The target is a protein from a Staphylococcus bacteriophage: MQTLERHDIKKLEGYIKNIKHYRKELRFRGYELLENHDPENIGSSKSNIPGNPIERETLKKFSDKKYNALDNIVSSVDKLLDNVSDETFEIMKLKYWNEDGEEYTWDDIADEFFISRRTLGRRRDKWLMMLADYMAYY

The starting binder is a nanobody (VHH): QVQLVESGGALVQPGGSLRLSCAASGFINNILTSRWYRQAPGKEREWVAGILYVTGAPKYEDSVKGRFTISRDDARNTVYLQMNSLKPEDTAVYYCAKLLIDEDYSFTRYWGQGTQVTVSS

The two are predicted to dock like this:
């Protein structure tokens, strides 16, 4: 059983905290790959080969290393969010995505949710291990 | 904007009961927690009870556990504090606070103005 090191915790939390940014980057990279999509198709011969435009876009995205790295982050975080309890999701909103200023400490979060700091720490470790597993982080 | 109004504070004899209400008005989306605090003269404000909306779980400060009960009526956007077996030490201004979250994940805490509870023979 692997144990998360402090550096790994910070990195995995960074993926969650910045998920909006990664979704934006994934979309932008997808658009960049589309710009090379049709130089041959404009005014060219009729296709005698399978491979409609959707299939060609899929192959470009599948082969692109930057796109695949971003997709792994986004899909893994999305899977995490679908697999945590409603209570854990509310904790994550307050810790990671609170837009109104001061970052809540883990002590503040524990107090707001009426749980001990130790219990909160175990819950955080659990959801970070889930994310690491979904990403094949190790 | 959200406005919280506490009511139900009164003068009662020791051993008596009161029910405090905290009604929220205005546009309300999602409440994460509702809490009761109290402040006795010359003392700092202290937490009394709270409820976490996602689970419905109530929590109480040790000195009031077994005597006070927090509950909610979501249809009226109201939270209650039933206070039984009141003691002179319960004399304080009682405040309601609610932590709300909007669709953009902005968290805002609202406070009421307080309601006076006096327990005296």
């Amino acid at each position: 059983m692997q144990t998360l090191e402090r550096h790994d915790i910070k990195k995995l939390e960074g993926y969650i905290k910045n998920i909006k940014h990664y979704r934006k980057e994934l979309r932008f990279r997808g658009y960049e790959l589309l710009e090379n999509h049709d130089p041959e198709n404009i005014g060219s011969s009729k296709s005698n080969i399978p491979g409609n435009p959707i299939e060609r876009e899929t192959l470009k995205k599948f082969s692109d290393k930057k796109y695949n790295a971003l997709d792994n982050i986004v899909s893994s975080v999305d899977k995490l969010l679908d697999n945590v309890s409603d209570e854990t999701f509310e904790i994550m909103k307050l810790k990671y995505w609170n837009e109104d200023g001061e970052e809540y400490t883990w002590d503040d979060i524990a107090d707001e949710f009426f749980i001990s700091r130790r219990t909160l720490g175990r819950r955080r470790d659990k959801w970070l291990m889930m994310l690491a597993d979904y990403m094949a982080y190790y | 904007q959200v406005q919280l109004v506490e009511s139900g504070g009164a003068l009662v004899q020791p051993g008596g009961s009161l029910r405090l209400s905290c009604a929220a008005s205005g546009f309300i989306n999602n409440i994460l927690t509702s809490r009761w605090y109290r402040q006795a003269p010359g003392k700092e404000r202290e937490w009394v009870a709270g409820i976490l909306y996602v689970t419905g779980a109530p929590k109480y400060e040790d000195s009031v556990k077994g005597r006070f009960t927090i509950s909610r009526d979501d249809a009226r956007n109201t939270v209650y504090l039933q206070m039984n077996s009141l003691k002179p030490e319960d004399t304080a201004v009682y405040y309601c606070a609610k932590l709300l979250i909007d669709e953009d994940y902005s968290f805002t805490r609202y406070w009421g103005q307080g309601t006076q509870v006096t327990v005296s023979s």

Residues are numbered sequentially along each chain, not by an antibody scheme. The site on the target is largely helical and rich in acids, with Asp86, Glu87 and Glu90 in one stretch and Asp111 and Glu112 in another. Leu94, Trp97, Phe113 and Phe114 offer nonpolar surface, and a loop carries Asn98 and Asp100. The nanobody meets this site with all three of its binding loops (CDR1, CDR2 and CDR3) and with framework Trp47.

All structures and binding outcomes here come from computation, not measurement. Each step makes one change to the working design, the best variant so far, and is compared with it.

## Step 1: Leu52→Thr

In silico, Leu52→Thr should lower affinity for the target. Leu52, in the binder's CDR2, lies against target Glu87, Phe113 and Phe114. The threonine variant cannot be placed reliably, so its contacts are unknown, but a polar hydroxyl plausibly suits two phenyl rings less well than hydrocarbon does.

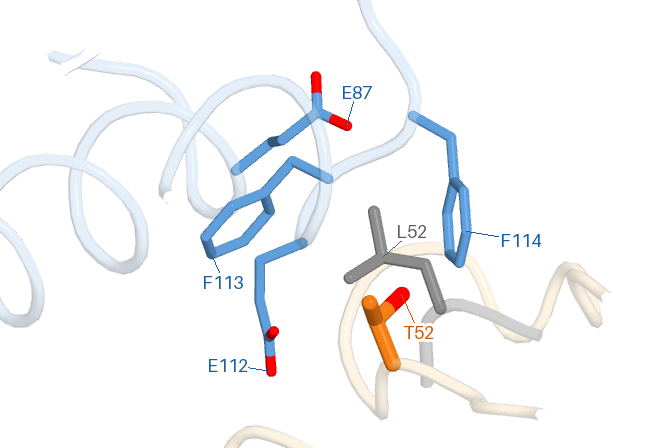
Leu52→Thr, with the old side chain in gray, the new one in orange, and target Glu87, Glu112, Phe113 and Phe114 in blue. In every panel, a dashed line is a polar contact in that particular model; only those that persist from model to model count as bonds in the text.

## Step 2: Leu52→Phe

According to the prediction, the Leu52→Phe variant binds the target worse than the working design. Phenylalanine keeps the position nonpolar, yet no dependable model of the complex emerges. Its rigid ring may be too bulky for the space beside target Phe113 and Phe114. The starting design stands.

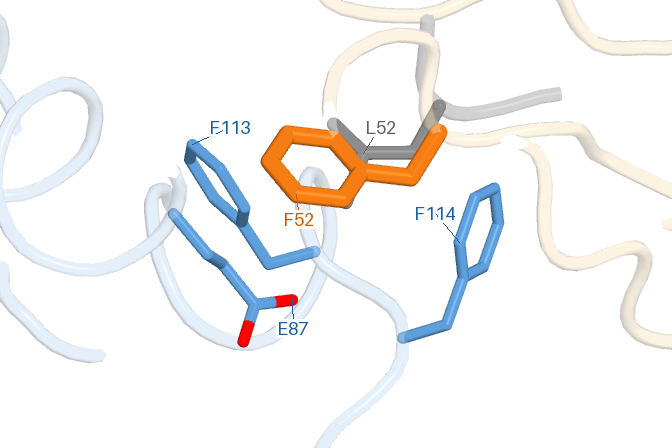
Leu52→Phe beside target Glu87, Phe113 and Phe114.

## Step 3: Arg109→Trp

With Arg109→Trp, the predicted affinity of the binder for the target falls. Arg109, in CDR3, forms a salt bridge with target Glu112. The variant's placement is uncertain, but a neutral indole cannot pair charges with a carboxylate, which probably accounts for the loss. Arginine stays.

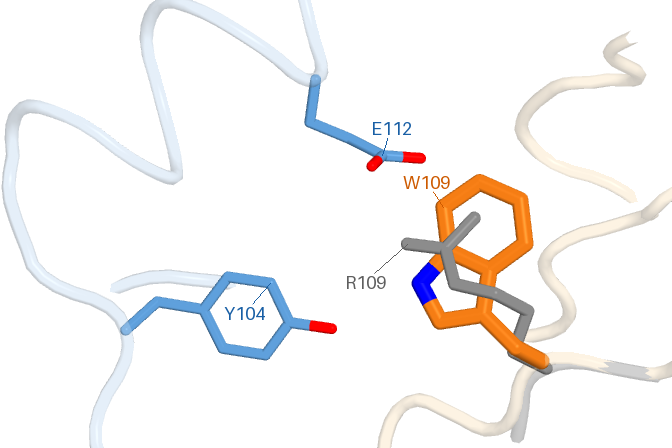
Arg109→Trp laid onto the earlier design's pose, with target Tyr104 and Glu112.

## Step 4: Leu52→Val

If Leu52→Val is engineered into this binder, the target is expected to find it a tighter partner. Valine keeps the contacts with target Phe113 and Phe114 and gives up the one with Glu87. Elsewhere, binder Leu32 loses its packing against target Glu90 and Phe113.

Valine has nearly the shape of threonine without the hydroxyl, and is much smaller than phenylalanine, so the three variants suggest a preference for a compact, nonpolar side chain. Val52 enters the working design.

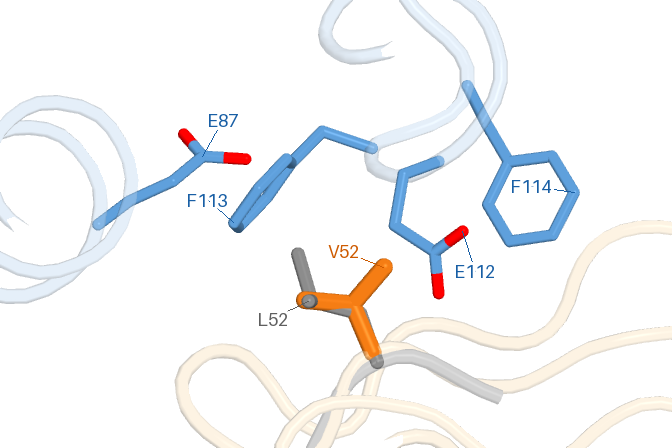
Leu52→Val with target Glu87, Glu112, Phe113 and Phe114.

## Step 5: Ser106→Asp

In silico, Ser106→Asp should not appreciably alter affinity for the target. Ser106, in CDR3, only grazes target Asp100, and aspartate puts a second negative charge near that residue. Repulsion might be expected, but water or loop movement may soften it at so marginal a contact. The change is not carried forward.

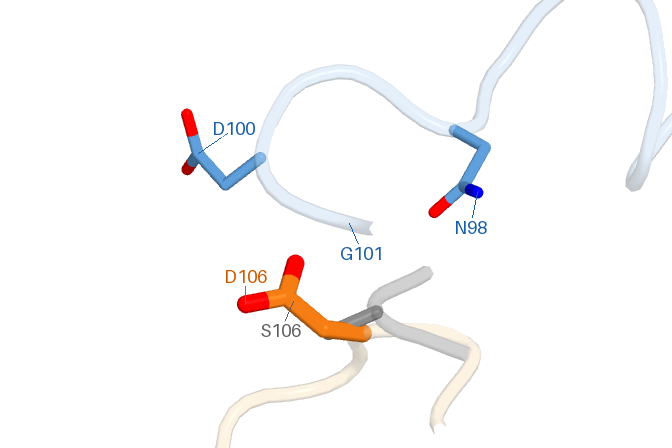
Ser106→Asp near target Asn98, Asp100 and Gly101.

## Step 6: Arg35→Leu

According to the prediction, the Arg35→Leu variant binds far worse than the working design. Arg35, in CDR1, makes a salt bridge with target Asp111, hydrogen bonds to its backbone, and rests against both it and Phe114. The variant has no trustworthy bound model. Leucine can supply neither the charge nor the hydrogen bond, a likely reason for the drop.

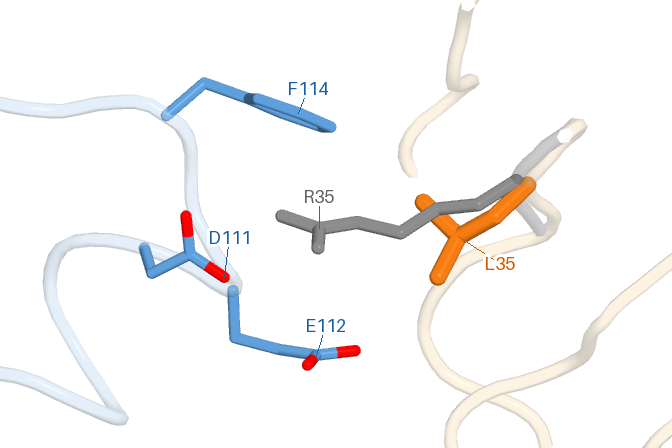
Arg35→Leu superimposed on the earlier design's pose, with target Asp111, Glu112 and Phe114.

## Step 7: Thr33→Arg

With Thr33→Arg, the computed affinity falls steeply. Thr33, in CDR1, sits against target Glu112 and hydrogen bonds to it. A positive charge looks attractive beside this acid, but the variant cannot be positioned with confidence. Arginine is probably too long for a spot where a short side chain already reaches its partner.

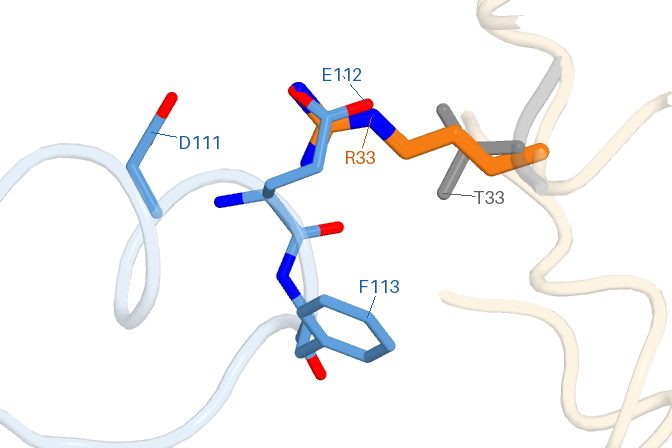
Thr33→Arg laid onto the earlier design's pose, with target Asp111, Glu112 and Phe113.

## Step 8: Leu32→Val

If Leu32→Val is built into the binder, the target is predicted to find it a tighter partner. In the working design, this CDR1 leucine only brushes target Glu90, whereas valine settles against Phe113. The gain may come from restoring a nonpolar contact that position 32 loses in step 4. Val32 joins Val52 in the working design.

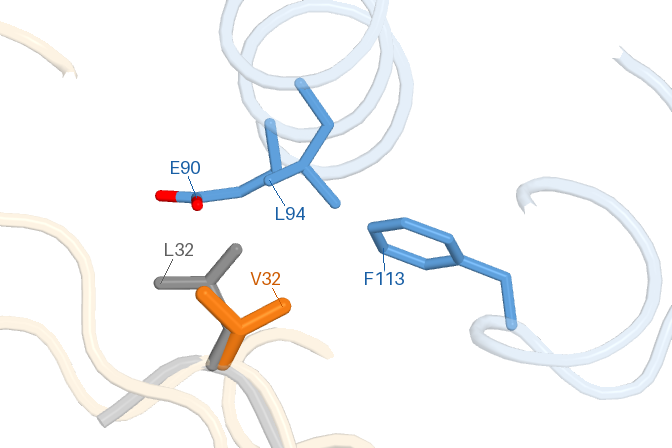
Leu32→Val among target Glu90, Leu94 and Phe113.

## Step 9: Leu99→Ile

In silico, Leu99→Ile should greatly lower affinity for the target. Leu99, in CDR3, presses against target Glu112; for isoleucine, no reliable arrangement is found. The two are isomers of similar hydrophobicity, which points to shape. Branching closer to the backbone may spoil the fit or disturb the loop.

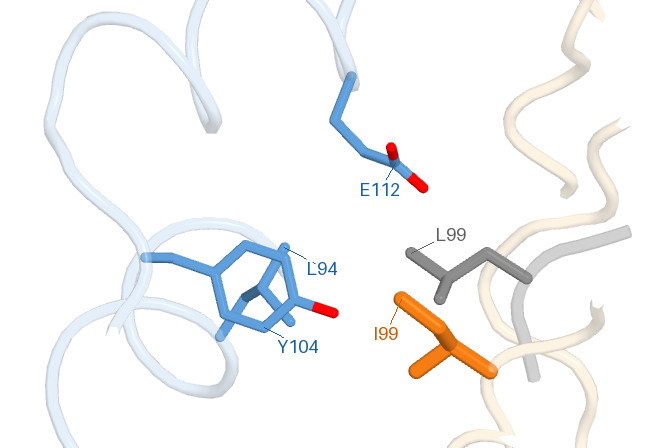
Leu99→Ile with target Leu94, Tyr104 and Glu112.

## Step 10: Arg35→Gln

According to the prediction, the Arg35→Gln variant binds much worse than the working design. Binder Arg35 now forms salt bridges with both target Asp111 and Glu112. Glutamine keeps the contact with Phe114 and hydrogen bonds to Glu112, but loses both salt bridges and the bond to the Asp111 backbone. Together with the leucine result, this suggests that the position needs arginine's charge and reach.

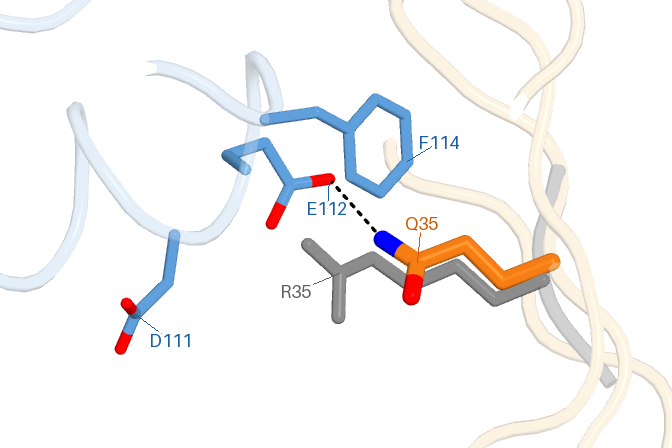
Arg35→Gln facing target Asp111, Glu112 and Phe114.

## Step 11: Leu99→Tyr

With Leu99→Tyr, the modelled affinity drops sharply. A large aromatic side chain replaces the binder leucine that lies against target Glu112. The model is too uncertain to give new contacts, but crowding could well outweigh any hydrogen bond the hydroxyl offers.

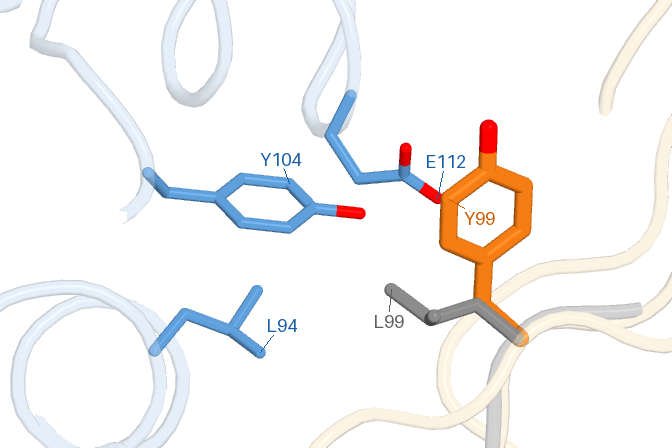
Leu99→Tyr overlaid on the earlier design's pose, with target Leu94, Tyr104 and Glu112.

## Step 12: Val32→Arg

If Val32→Arg is engineered into this binder, the target is expected to find it a far looser partner. Binder Val32 touches the ring of target Phe113, and where arginine would sit is unresolved. Although target Glu90 is nearby, a long, charged side chain seems a poor substitute at this small nonpolar contact. Valine stays.

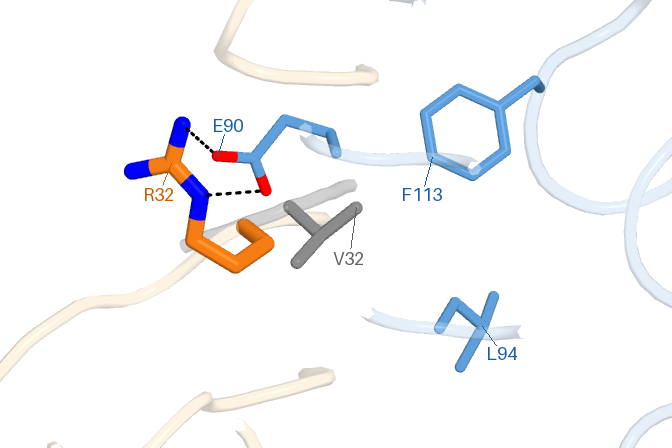
Val32→Arg near target Glu90, Leu94 and Phe113.

## Step 13: Leu99→Trp

In silico, Leu99→Trp should lower affinity by a wide margin. Tryptophan is bulkier still than tyrosine, and again no dependable complex results. With an isomer and two aromatics all faring badly, the binder's fit against target Glu112 appears to depend on both the size and the branching of leucine.

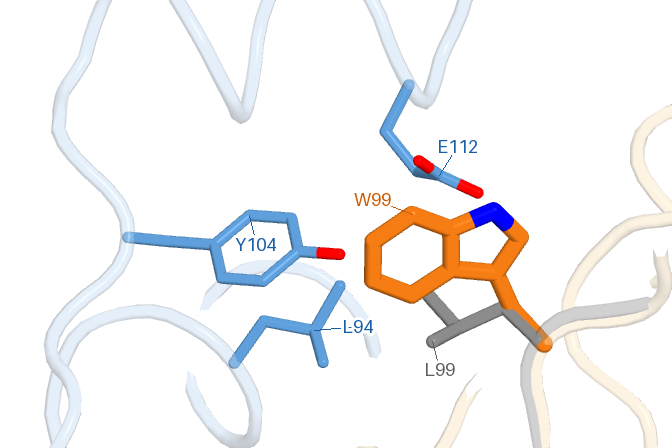
Leu99→Trp laid onto the earlier design's pose, with target Leu94, Tyr104 and Glu112.

## Step 14: Gly50→Met

According to the prediction, the Gly50→Met variant binds far worse than the working design. Gly50, in CDR2, makes only glancing contact with target Phe114, and the variant's bound position is unclear. Little contact need not mean spare room: methionine may occupy space that the target's ring needs, or displace neighbouring binder side chains.

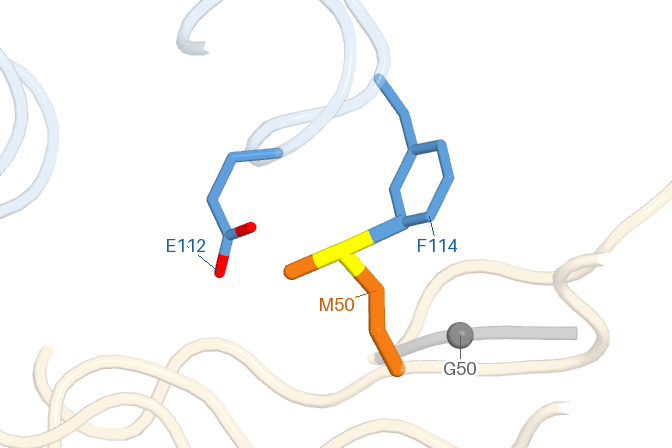
Gly50→Met beside target Glu112 and Phe114.

## Step 15: Lys59→Leu

With Lys59→Leu, the predicted affinity falls a long way. At this CDR2 position, lysine and leucine both lie against target Phe114, so the contacts do not explain the result. Losing a positive charge near an acidic site is one possible cause. Lysine is kept.

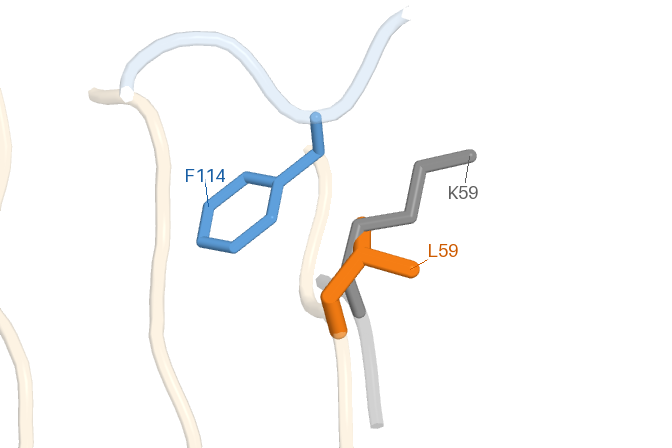
Lys59→Leu next to target Phe114.

## Step 16: Phe107→Ala

If Phe107→Ala is built into the binder, the target is predicted to find it a far tighter partner. Phe107, in CDR3, rests on target Leu94 and Asn98. Alanine gives up that packing, and its backbone hydrogen bonds to Asn98. Removing the ring may let the loop seat more comfortably, since binder Leu99 and Ile101 both touch target Leu94 in the resulting model. Ala107 is carried forward.

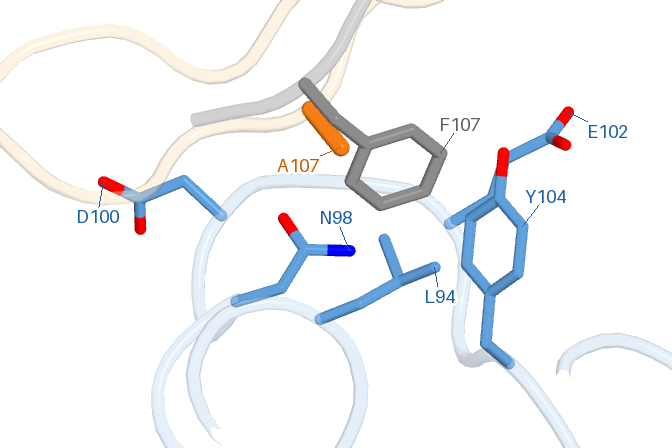
Phe107→Ala with target Leu94, Asn98, Asp100, Glu102 and Tyr104.

## The final design and what the target wants

The best design of the series carries Leu32→Val/Leu52→Val/Phe107→Ala. It is predicted to bind far better than the start, and its interface is modelled with confidence.

Its sequence is: QVQLVESGGALVQPGGSLRLSCAASGFINNIVTSRWYRQAPGKEREWVAGIVYVTGAPKYEDSVKGRFTISRDDARNTVYLQMNSLKPEDTAVYYCAKLLIDEDYSATRYWGQGTQVTVSS

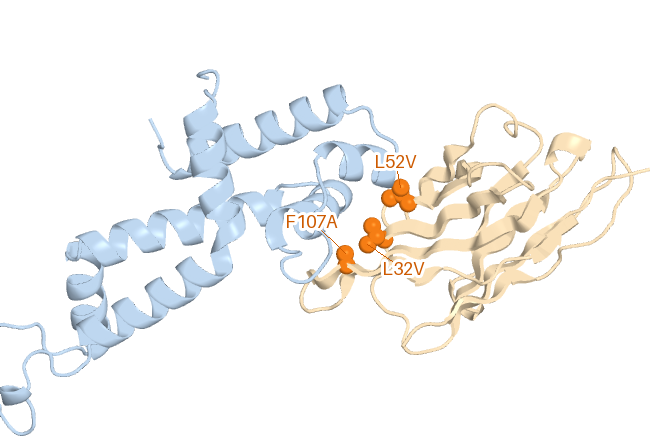
The whole final complex, with the target in pale blue, the binder in pale orange, and the changed side chains Val32, Val52 and Ala107 as orange spheres.

The predictions favor a binder that grips the target from Asp111 to Phe114. The two acids call for positive charge from binder Arg35 and Arg109, a short hydrogen-bonding side chain at Thr33, and the particular shape of Leu99. The two phenylalanines are best served by compact, nonpolar valines at binder positions 32 and 52, with Gly50 and Lys59 retained. Near target Leu94 and Asn98, a small residue is favored at binder position 107, where the backbone makes the hydrogen bond.

Other contacts complete the modelled interface but are not varied here: binder Trp47 on target Phe114, binder Val54 and Thr55 around target Glu87, and binder Ile101 and Tyr105 around target Lys93.

The predictions argue against neutralizing binder positions 35, 59 or 109, adding bulk at 50, 52 or 99, putting a hydroxyl at 52, or moving the branch at 99. They also disfavor arginine at 32 or 33: even on an acidic site, a positive charge seems to help only where its side chain fits.